Scientist: The target is a flavin reductase from Micromonosporaceae, possibly just one domain of it: MPRDHSPLRPLWLCRACADPWPCASARLSLKAEYAQDRTALCVYLGSMLYDACEDLMKLNPNDVDVRALYTRFIGWPDRFRRRK

The starting design is a 93-residue minibinder: NKLTEQEKKDGLALADEFMAAADRYLARKIKELDARRGEMGEAEYQRRRARHKDTHATQIFWAEKFKEAVRATDVILAETLELIVRLLLALIQ

Structure prediction before any mutation:
């Protein structure tokens, strides 16, 4: 039985496919679940980004790249800004 | 690796602005949902209402964590939370 494409902490790989989370499947599922509520989607992804930053700071605080993590976690639905 | 006093002041003000905006956003979403209550089943209405409330509670949580990080001069955490807060503020205005 396929499992949810959820993150495996502290590595933040997808539990199902081992790609960096959020993987392509996770992104599709989240877009579908939050299709009518982009604010809720961004709140959820913000929670995940916070947790990922916390995990990475524990592993190597000098190597945390906040903007790269922001792009990875929240930047992929940046089509929010194109209203059509 | 420390926030300046101006950066602290600006961060705390941003958090307060965001919390006020989140309160107004929740009120607007509930009003919109209530206006369409007759168009959906009661279970669906309650599910959507709960989601709006959960979203709002999480927004308030992030705003408070942001203020905490700013006061503690936790630069990496404060930068992370500022990005989240600024994105969310732009979405709900």
């Amino acid at each position: 039985m396929p499992r949810d494409h959820s993150p495996l902490r502290p590595l933040w790989l997808c539990r199902a496919c081992a790609d960096p989370w959020p993987c392509a499947s996770a992104r599709l599922s989240l877009k579908a679940e939050y299709a009518q509520d982009r604010t809720a989607l961004c709140v959820y992804l913000g929670s995940m980004l916070y947790d990922a930053c916390e995990d990475l700071m524990k592993l190597n605080p000098n190597d945390v790249d906040v903007r790269a993590l922001y792009t990875r976690f929240i930047g992929w639905p940046d089509r929010f800004r194109r209203r059509k | 690796n420390k926030l300046t006093e101006q950066e602290k002041k600006d961060g705390l003000a941003l958090a307060d602005e965001f919390m006020a905006a989140a309160d107004r956003y929740l009120a607007r979403k509930i009003k919109e949902l209530d206006a369409r209550r007759g168009e959906m089943g009661e279970a669906e209405y309650q599910r959507r209402r709960a989601r709006h409330k959960d979203t709002h509670a999480t927004q308030i949580f992030w705003a408070e964590k942001f203020k905490e990080a700013v006061r503690a001069t936790d630069v990496i955490l404060a930068e992370t939370l500022e990005l989240i807060v600024r994105l969310l503020l732009a979405l709900i205005q």

How does it sit on the target?

Colleague: Every structure and binding effect here is a prediction, and nothing has been measured. The binder mainly uses its second and third helices. Helix 2 lies across the target's Tyr34, Val43, Ser47 and Tyr50, while helix 3 covers a largely nonpolar surface that includes the target's Cys42, Leu49, Cys53, Met57 and Tyr70. From helix 1, the binder's Tyr25 hydrogen-bonds to the target's Thr39.

Scientist: The first step changes the binder's isoleucine 76 to methionine and glutamate 79 to valine. What happens?

Colleague: The original residues, both on helix 3, rest on the target's Met57 and Val66, respectively. The variant ranks about the same, so the start remains the running best. Met76 reaches both of those target residues, while Val79 makes no lasting contact. A gain may offset a loss, but the pair doesn't separate their effects.

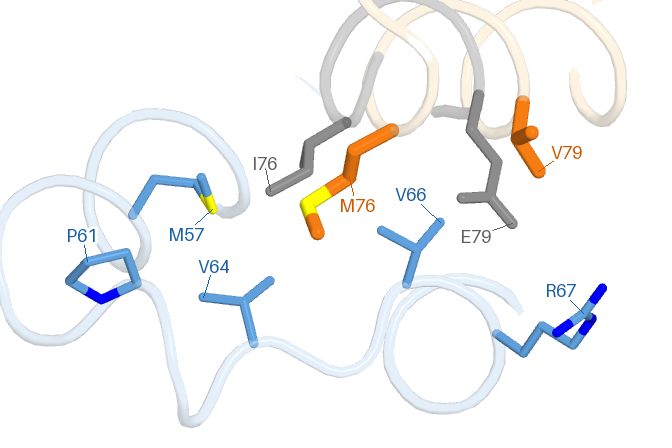
Isoleucine 76 to methionine and glutamate 79 to valine, with old side chains in gray, new ones in orange and target residues, including Met57 and Val66, in blue. Only one of the repeated predictions is pictured each time, with dashes for its possible hydrogen bonds; the text goes by what most predictions agree on, which may be fewer bonds.

Scientist: What about glutamate 79 to aspartate with leucine 83 to histidine?

Colleague: Glu79 meets the target's Val66, and Leu83 lies against its Tyr70. This design ranks lower. Its placement is too uncertain to read new contacts. Putting a more polar residue against Tyr70 could be costly, though either substitution may be responsible.

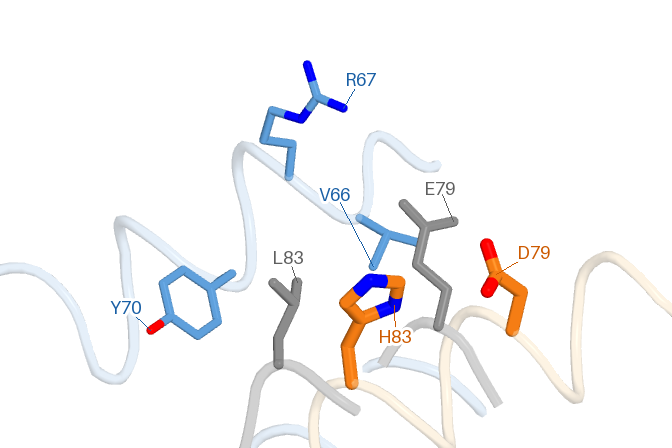
Leucine 83 to histidine and glutamate 79 to aspartate, beside the target's Val66, Arg67 and Tyr70.

Scientist: And isoleucine 84 to threonine?

Colleague: Ile84, midway along helix 3, covers the target's Gly46 and Leu49. The ranking is essentially unchanged, and isoleucine stays. Thr84 touches the target's Ile74 instead, and the binder's Leu77 picks up the target's Cys53, which may make up for the smaller side chain.

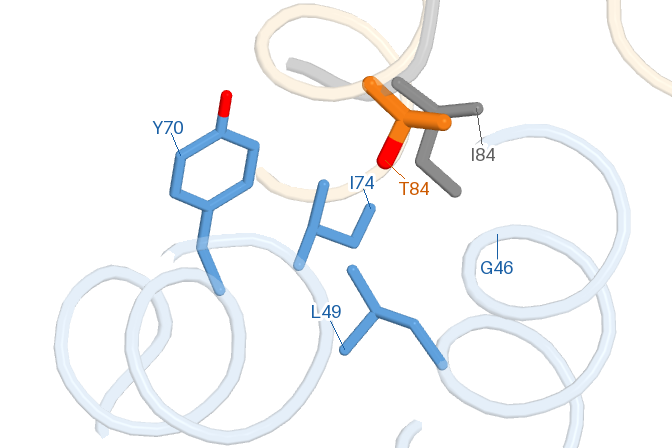
Isoleucine 84 to threonine, among the target's Gly46, Leu49, Tyr70 and Ile74.

Scientist: On helix 2, how does lysine 65 to tyrosine fare?

Colleague: Lys65 only grazes the target's Tyr50. The variant underperforms in silico. No reliable arrangement of the complex emerges, so contacts can't explain why.

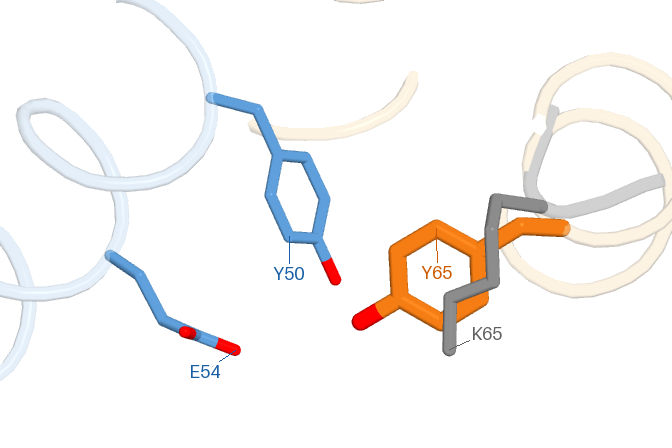
Lysine 65 to tyrosine, laid onto the earlier design's pose near the target's Tyr50 and Glu54.

Scientist: Next comes leucine 77 to methionine with leucine 87 to lysine.

Colleague: Both are on helix 3, with Leu77 against the target's Tyr50 and Leu87 against its Cys42, Tyr70 and Ile74. This design is expected to be a far stronger binder and becomes the running best. Met77 keeps Tyr50 and adds the target's Cys53 and Met57. Lys87 keeps the leucine's partners and forms a salt bridge with the target's Asp78, although it also approaches the target's positively charged Arg38. Lysine plausibly suits the spot because its carbon chain can pack while its tip pairs with the acid. Neither substitution can take the credit alone.

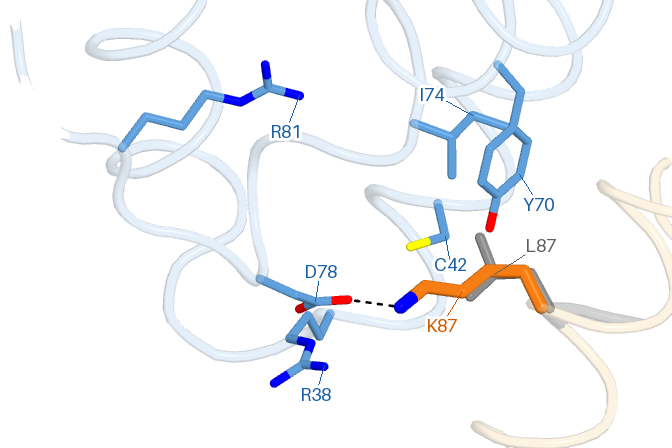
Leucine 87 to lysine, with the target's Arg38, Cys42, Tyr70, Ile74 and Asp78.

Scientist: With those carried forward, what does arginine 51 to phenylalanine do?

Colleague: Arg51, on helix 2, leans on the target's Tyr34. The variant ranks higher and takes over as the running best. Phe51 settles on the target's Ala40 instead, and that small nonpolar side chain probably favors an uncharged ring as its neighbor.

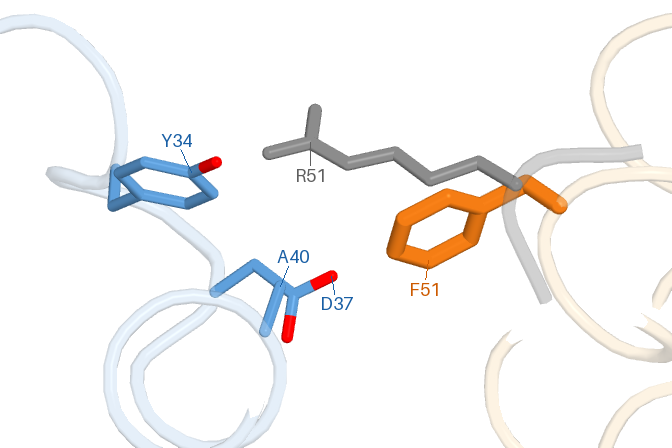
Arginine 51 to phenylalanine, near the target's Tyr34, Asp37 and Ala40.

Scientist: Suppose we change tryptophan 62 to asparagine and leucine 81 to isoleucine.

Colleague: In the running best, Trp62 on helix 2 spans the target's Val43, Gly46 and Ser47, while Leu81 on helix 3 meets its Tyr50. The result is expected to be a much weaker binder. Asn62 hardly reaches Ser47, Ile81 has no stable partner, and the binder's Phe61 loses Tyr50 too. Lost nonpolar packing at the center of the interface is the likely cause, and both substitutions may contribute.

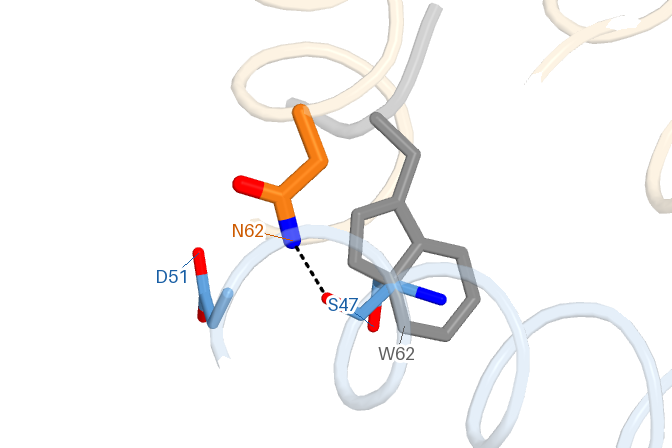
Tryptophan 62 to asparagine, with the old binder laid onto the new pose beside the target's Ser47 and Asp51.

Scientist: How about glutamine 59 to glutamate?

Colleague: Gln59, on helix 2, just brushes the target's Val43. The design ranks far lower. Glu59 does rest on Val43, but the binder's Phe61 and Leu91 lose the target's Tyr50 and Arg38, respectively. Since the shape hardly changes, the likely trouble is a charge partly shielded from water by a nonpolar neighbor.

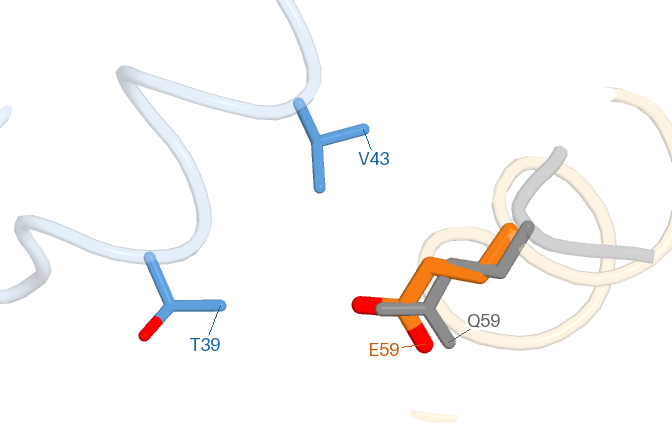
Glutamine 59 to glutamate, next to the target's Thr39 and Val43.

Scientist: And methionine 77 to glutamate together with lysine 87 to phenylalanine?

Colleague: Met77 lies on the target's Tyr50, Cys53 and Met57. Lys87 runs along its Cys42, Tyr70 and Ile74 and pairs with its Asp78. This variant underperforms by a wide margin in silico, and it can't be placed with confidence. Chemically, glutamate brings charge to a mostly nonpolar patch and phenylalanine can't form the salt bridge, so either could matter.

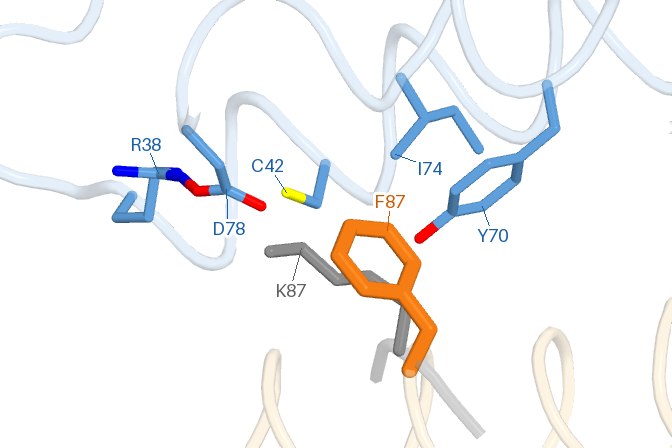
Lysine 87 to phenylalanine, laid onto the earlier design's pose among the target's Cys42, Tyr70, Ile74 and Asp78.

Scientist: What happens with tryptophan 62 to leucine?

Colleague: Trp62 still covers the target's Val43, Gly46 and Ser47. The leucine variant ranks far higher and is the new running best. Leu62 sits on the target's Gly46, Ser47 and Tyr50. Elsewhere, the binder's Phe51, Gln59 and Ile76 gain packing on the target's Tyr34, Val43 and Val64, respectively, while its Met77, Lys87 and Leu91 let go of the target's Met57, Cys42 and Arg38. A compact nonpolar side chain may let the helices seat better than bulky tryptophan does, while supplying packing that asparagine can't.

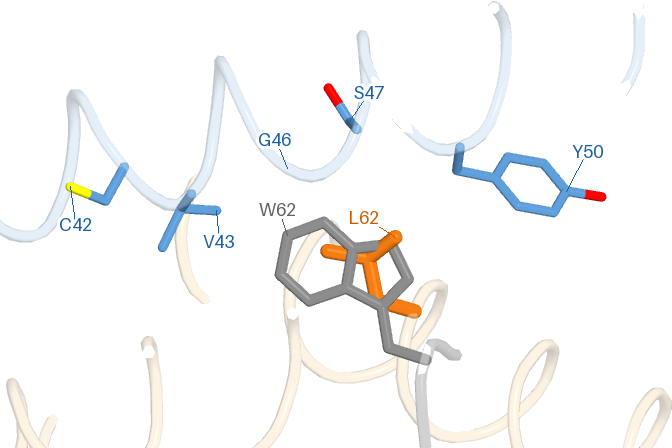
Tryptophan 62 to leucine, facing the target's Val43, Gly46, Ser47 and Tyr50.

Scientist: From there, what does glutamine 59 to tyrosine give?

Colleague: Gln59 now rests against the target's Val43. With tyrosine, a much weaker binder is expected. Tyr59 still touches Val43, but the binder's Phe51, Leu62 and Ile76 lose the target's Tyr34, Tyr50 and Val64, respectively. The ring may wedge the surfaces apart. Taken with glutamate, this suggests the position needs something neutral and modest in size.

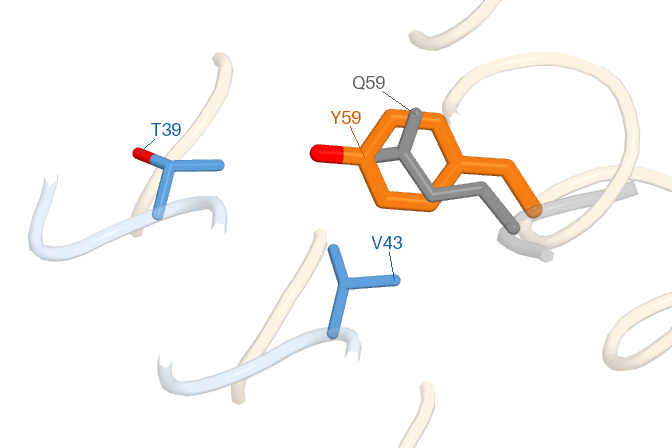
Glutamine 59 to tyrosine, beside the target's Thr39 and Val43.

Scientist: One helical turn away, what about threonine 55 to methionine?

Colleague: Thr55 also touches the target's Val43. The two designs rank about level, so threonine remains. Met55 adds the target's Ala40, but the binder's Phe51 loses the target's Tyr34, perhaps an even trade.

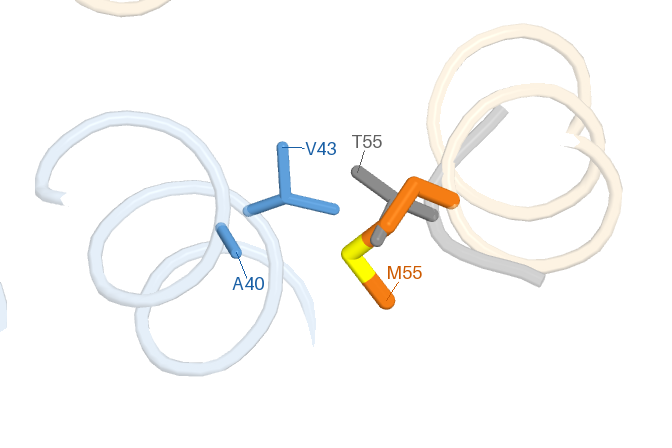
Threonine 55 to methionine, with the target's Ala40 and Val43.

Scientist: And isoleucine 30 to methionine?

Colleague: Ile30, on helix 1, has no persistent contact with the target. The ranking holds steady, and the substitution isn't kept. Met30 has no partner on the target either, which probably explains the indifference.

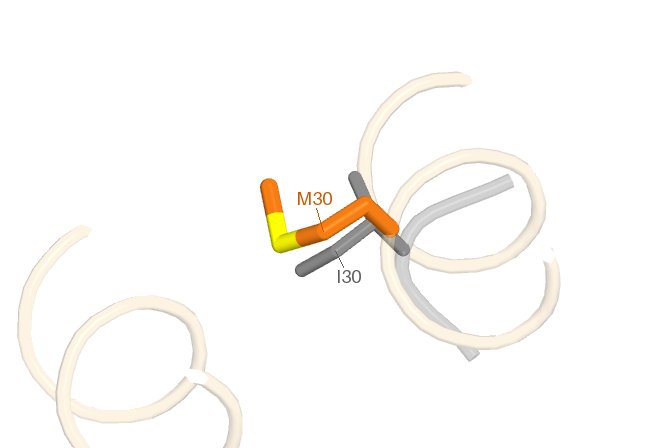
Isoleucine 30 to methionine, with no target residue close enough to be drawn.

Scientist: How does isoleucine 76 to leucine compare?

Colleague: Ile76 touches the target's Met57 and Val64. The variant performs comparably in silico, leaving the running best as it is. Leu76 keeps only Met57, which the binder's Met77 also regains. This end of helix 3 seems able to redistribute its packing at little cost.

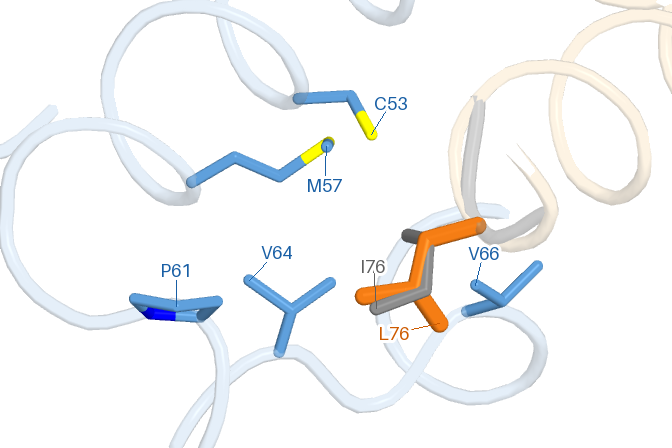
Isoleucine 76 to leucine, near the target's Met57, Val64 and Val66.

Scientist: What if we pair phenylalanine 51 to tryptophan with isoleucine 76 to valine?

Colleague: Phe51 lies on the target's Tyr34 and Ala40, and Ile76 on its Met57 and Val64. There is no clear change in rank, so neither is carried forward. Both new residues keep those partners, and Trp51 adds a hydrogen bond to the target's Asp37. The preserved packing may be what counts.

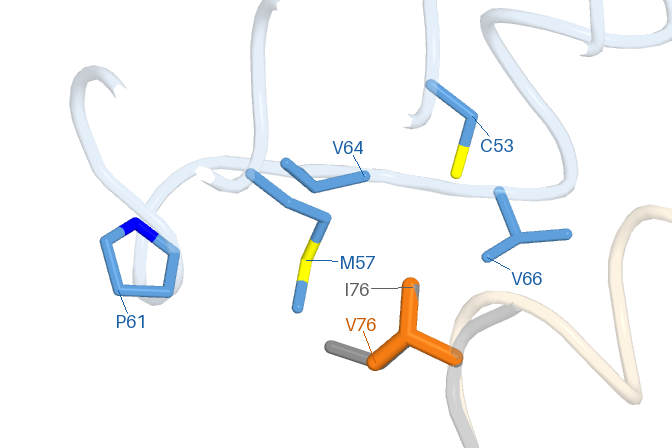
Isoleucine 76 to valine, alongside the target's Met57, Pro61 and Val64.

Scientist: Then threonine 80 to methionine?

Colleague: Thr80, on helix 3, meets the target's Leu49 and Cys53. This step ranks on a par with the running best, which stays. Met80 reaches the target's Val66 and Leu69 as well, while the binder's Ile76 loses the target's Val64. The extra reach may come at a neighbor's expense.

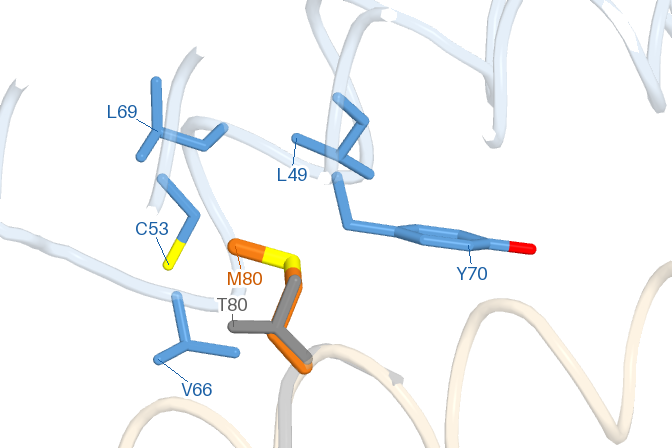
Threonine 80 to methionine, among the target's Leu49, Cys53, Val66 and Leu69.

Scientist: What comes of lysine 65 to tyrosine with leucine 91 to asparagine?

Colleague: Lys65 now lies against the target's Tyr50, and Leu91, near the end of helix 3, covers its Thr39 and Cys42. The variant is expected to be a weaker binder. Tyr65 keeps Tyr50, but Asn91 only skims the leucine's partners. The binder's Phe51 gains the target's Asp37, and its Ile76 loses the target's Val64. Thinner packing at position 91 may hurt, but Tyr65 alone also lowers the starting design's rank, so the blame can't be assigned.

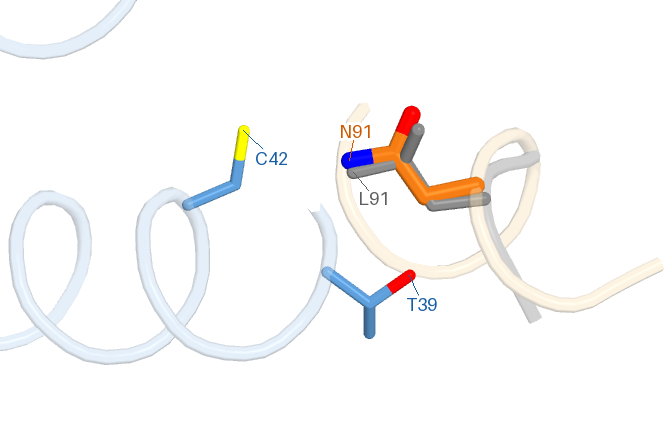
Leucine 91 to asparagine, beside the target's Thr39 and Cys42.

Scientist: And phenylalanine 51 to tryptophan on its own?

Colleague: Phe51 rests on the target's Tyr34 and Ala40. The design ranks about the same, so phenylalanine stays. Trp51 keeps both contacts and again hydrogen-bonds to the target's Asp37. That bond may merely replace ones the two groups would make with water.

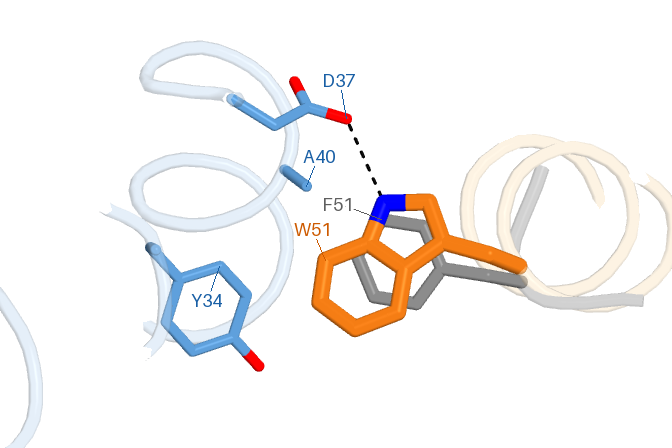
Phenylalanine 51 to tryptophan, with the target's Tyr34, Asp37 and Ala40.

Scientist: Which design is best overall?

Colleague: The one combining arginine 51 to phenylalanine, tryptophan 62 to leucine, leucine 77 to methionine and leucine 87 to lysine. It ranks far higher than the start, and its interface is predicted with confidence. Its sequence is: NKLTEQEKKDGLALADEFMAAADRYLARKIKELDARRGEMGEAEYQRRRAFHKDTHATQIFLAEKFKEAVRATDVIMAETLELIVRKLLALIQ

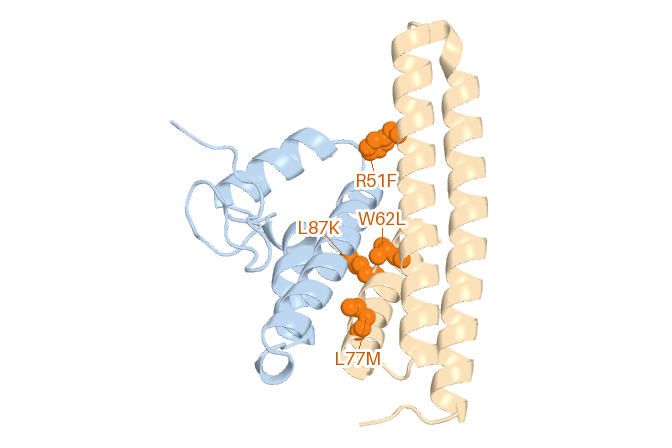
The whole final complex, with the target in pale blue, the binder in pale orange and side chains that differ from the start as orange spheres.

Scientist: So what does this target want from a binder?

Colleague: The predictions favor close nonpolar packing along the target helix bearing Val43, Gly46 and Tyr50. On the binder's helix 2, that means compact leucine at 62, an aromatic ring at 51 and neutral glutamine at 59. On helix 3, they favor Met77 over the target's Tyr50 and Cys53 together with Lys87 reaching its Asp78, a benefit seen only as a pair. The binder's Leu81, Leu83, Leu88 and Leu91 fill out the nonpolar face, though no step isolates them.

The predictions argue against glutamate or tyrosine at binder position 59 and tyrosine at 65. Less directly, the paired steps warn against polar replacements at 62, 77, 83 and 91. Positions 30, 55, 76, 80 and 84 tolerate the substitutions tried, but extra contacts at 55 or 80, like the extra hydrogen bond at 51, bring no clear predicted gain.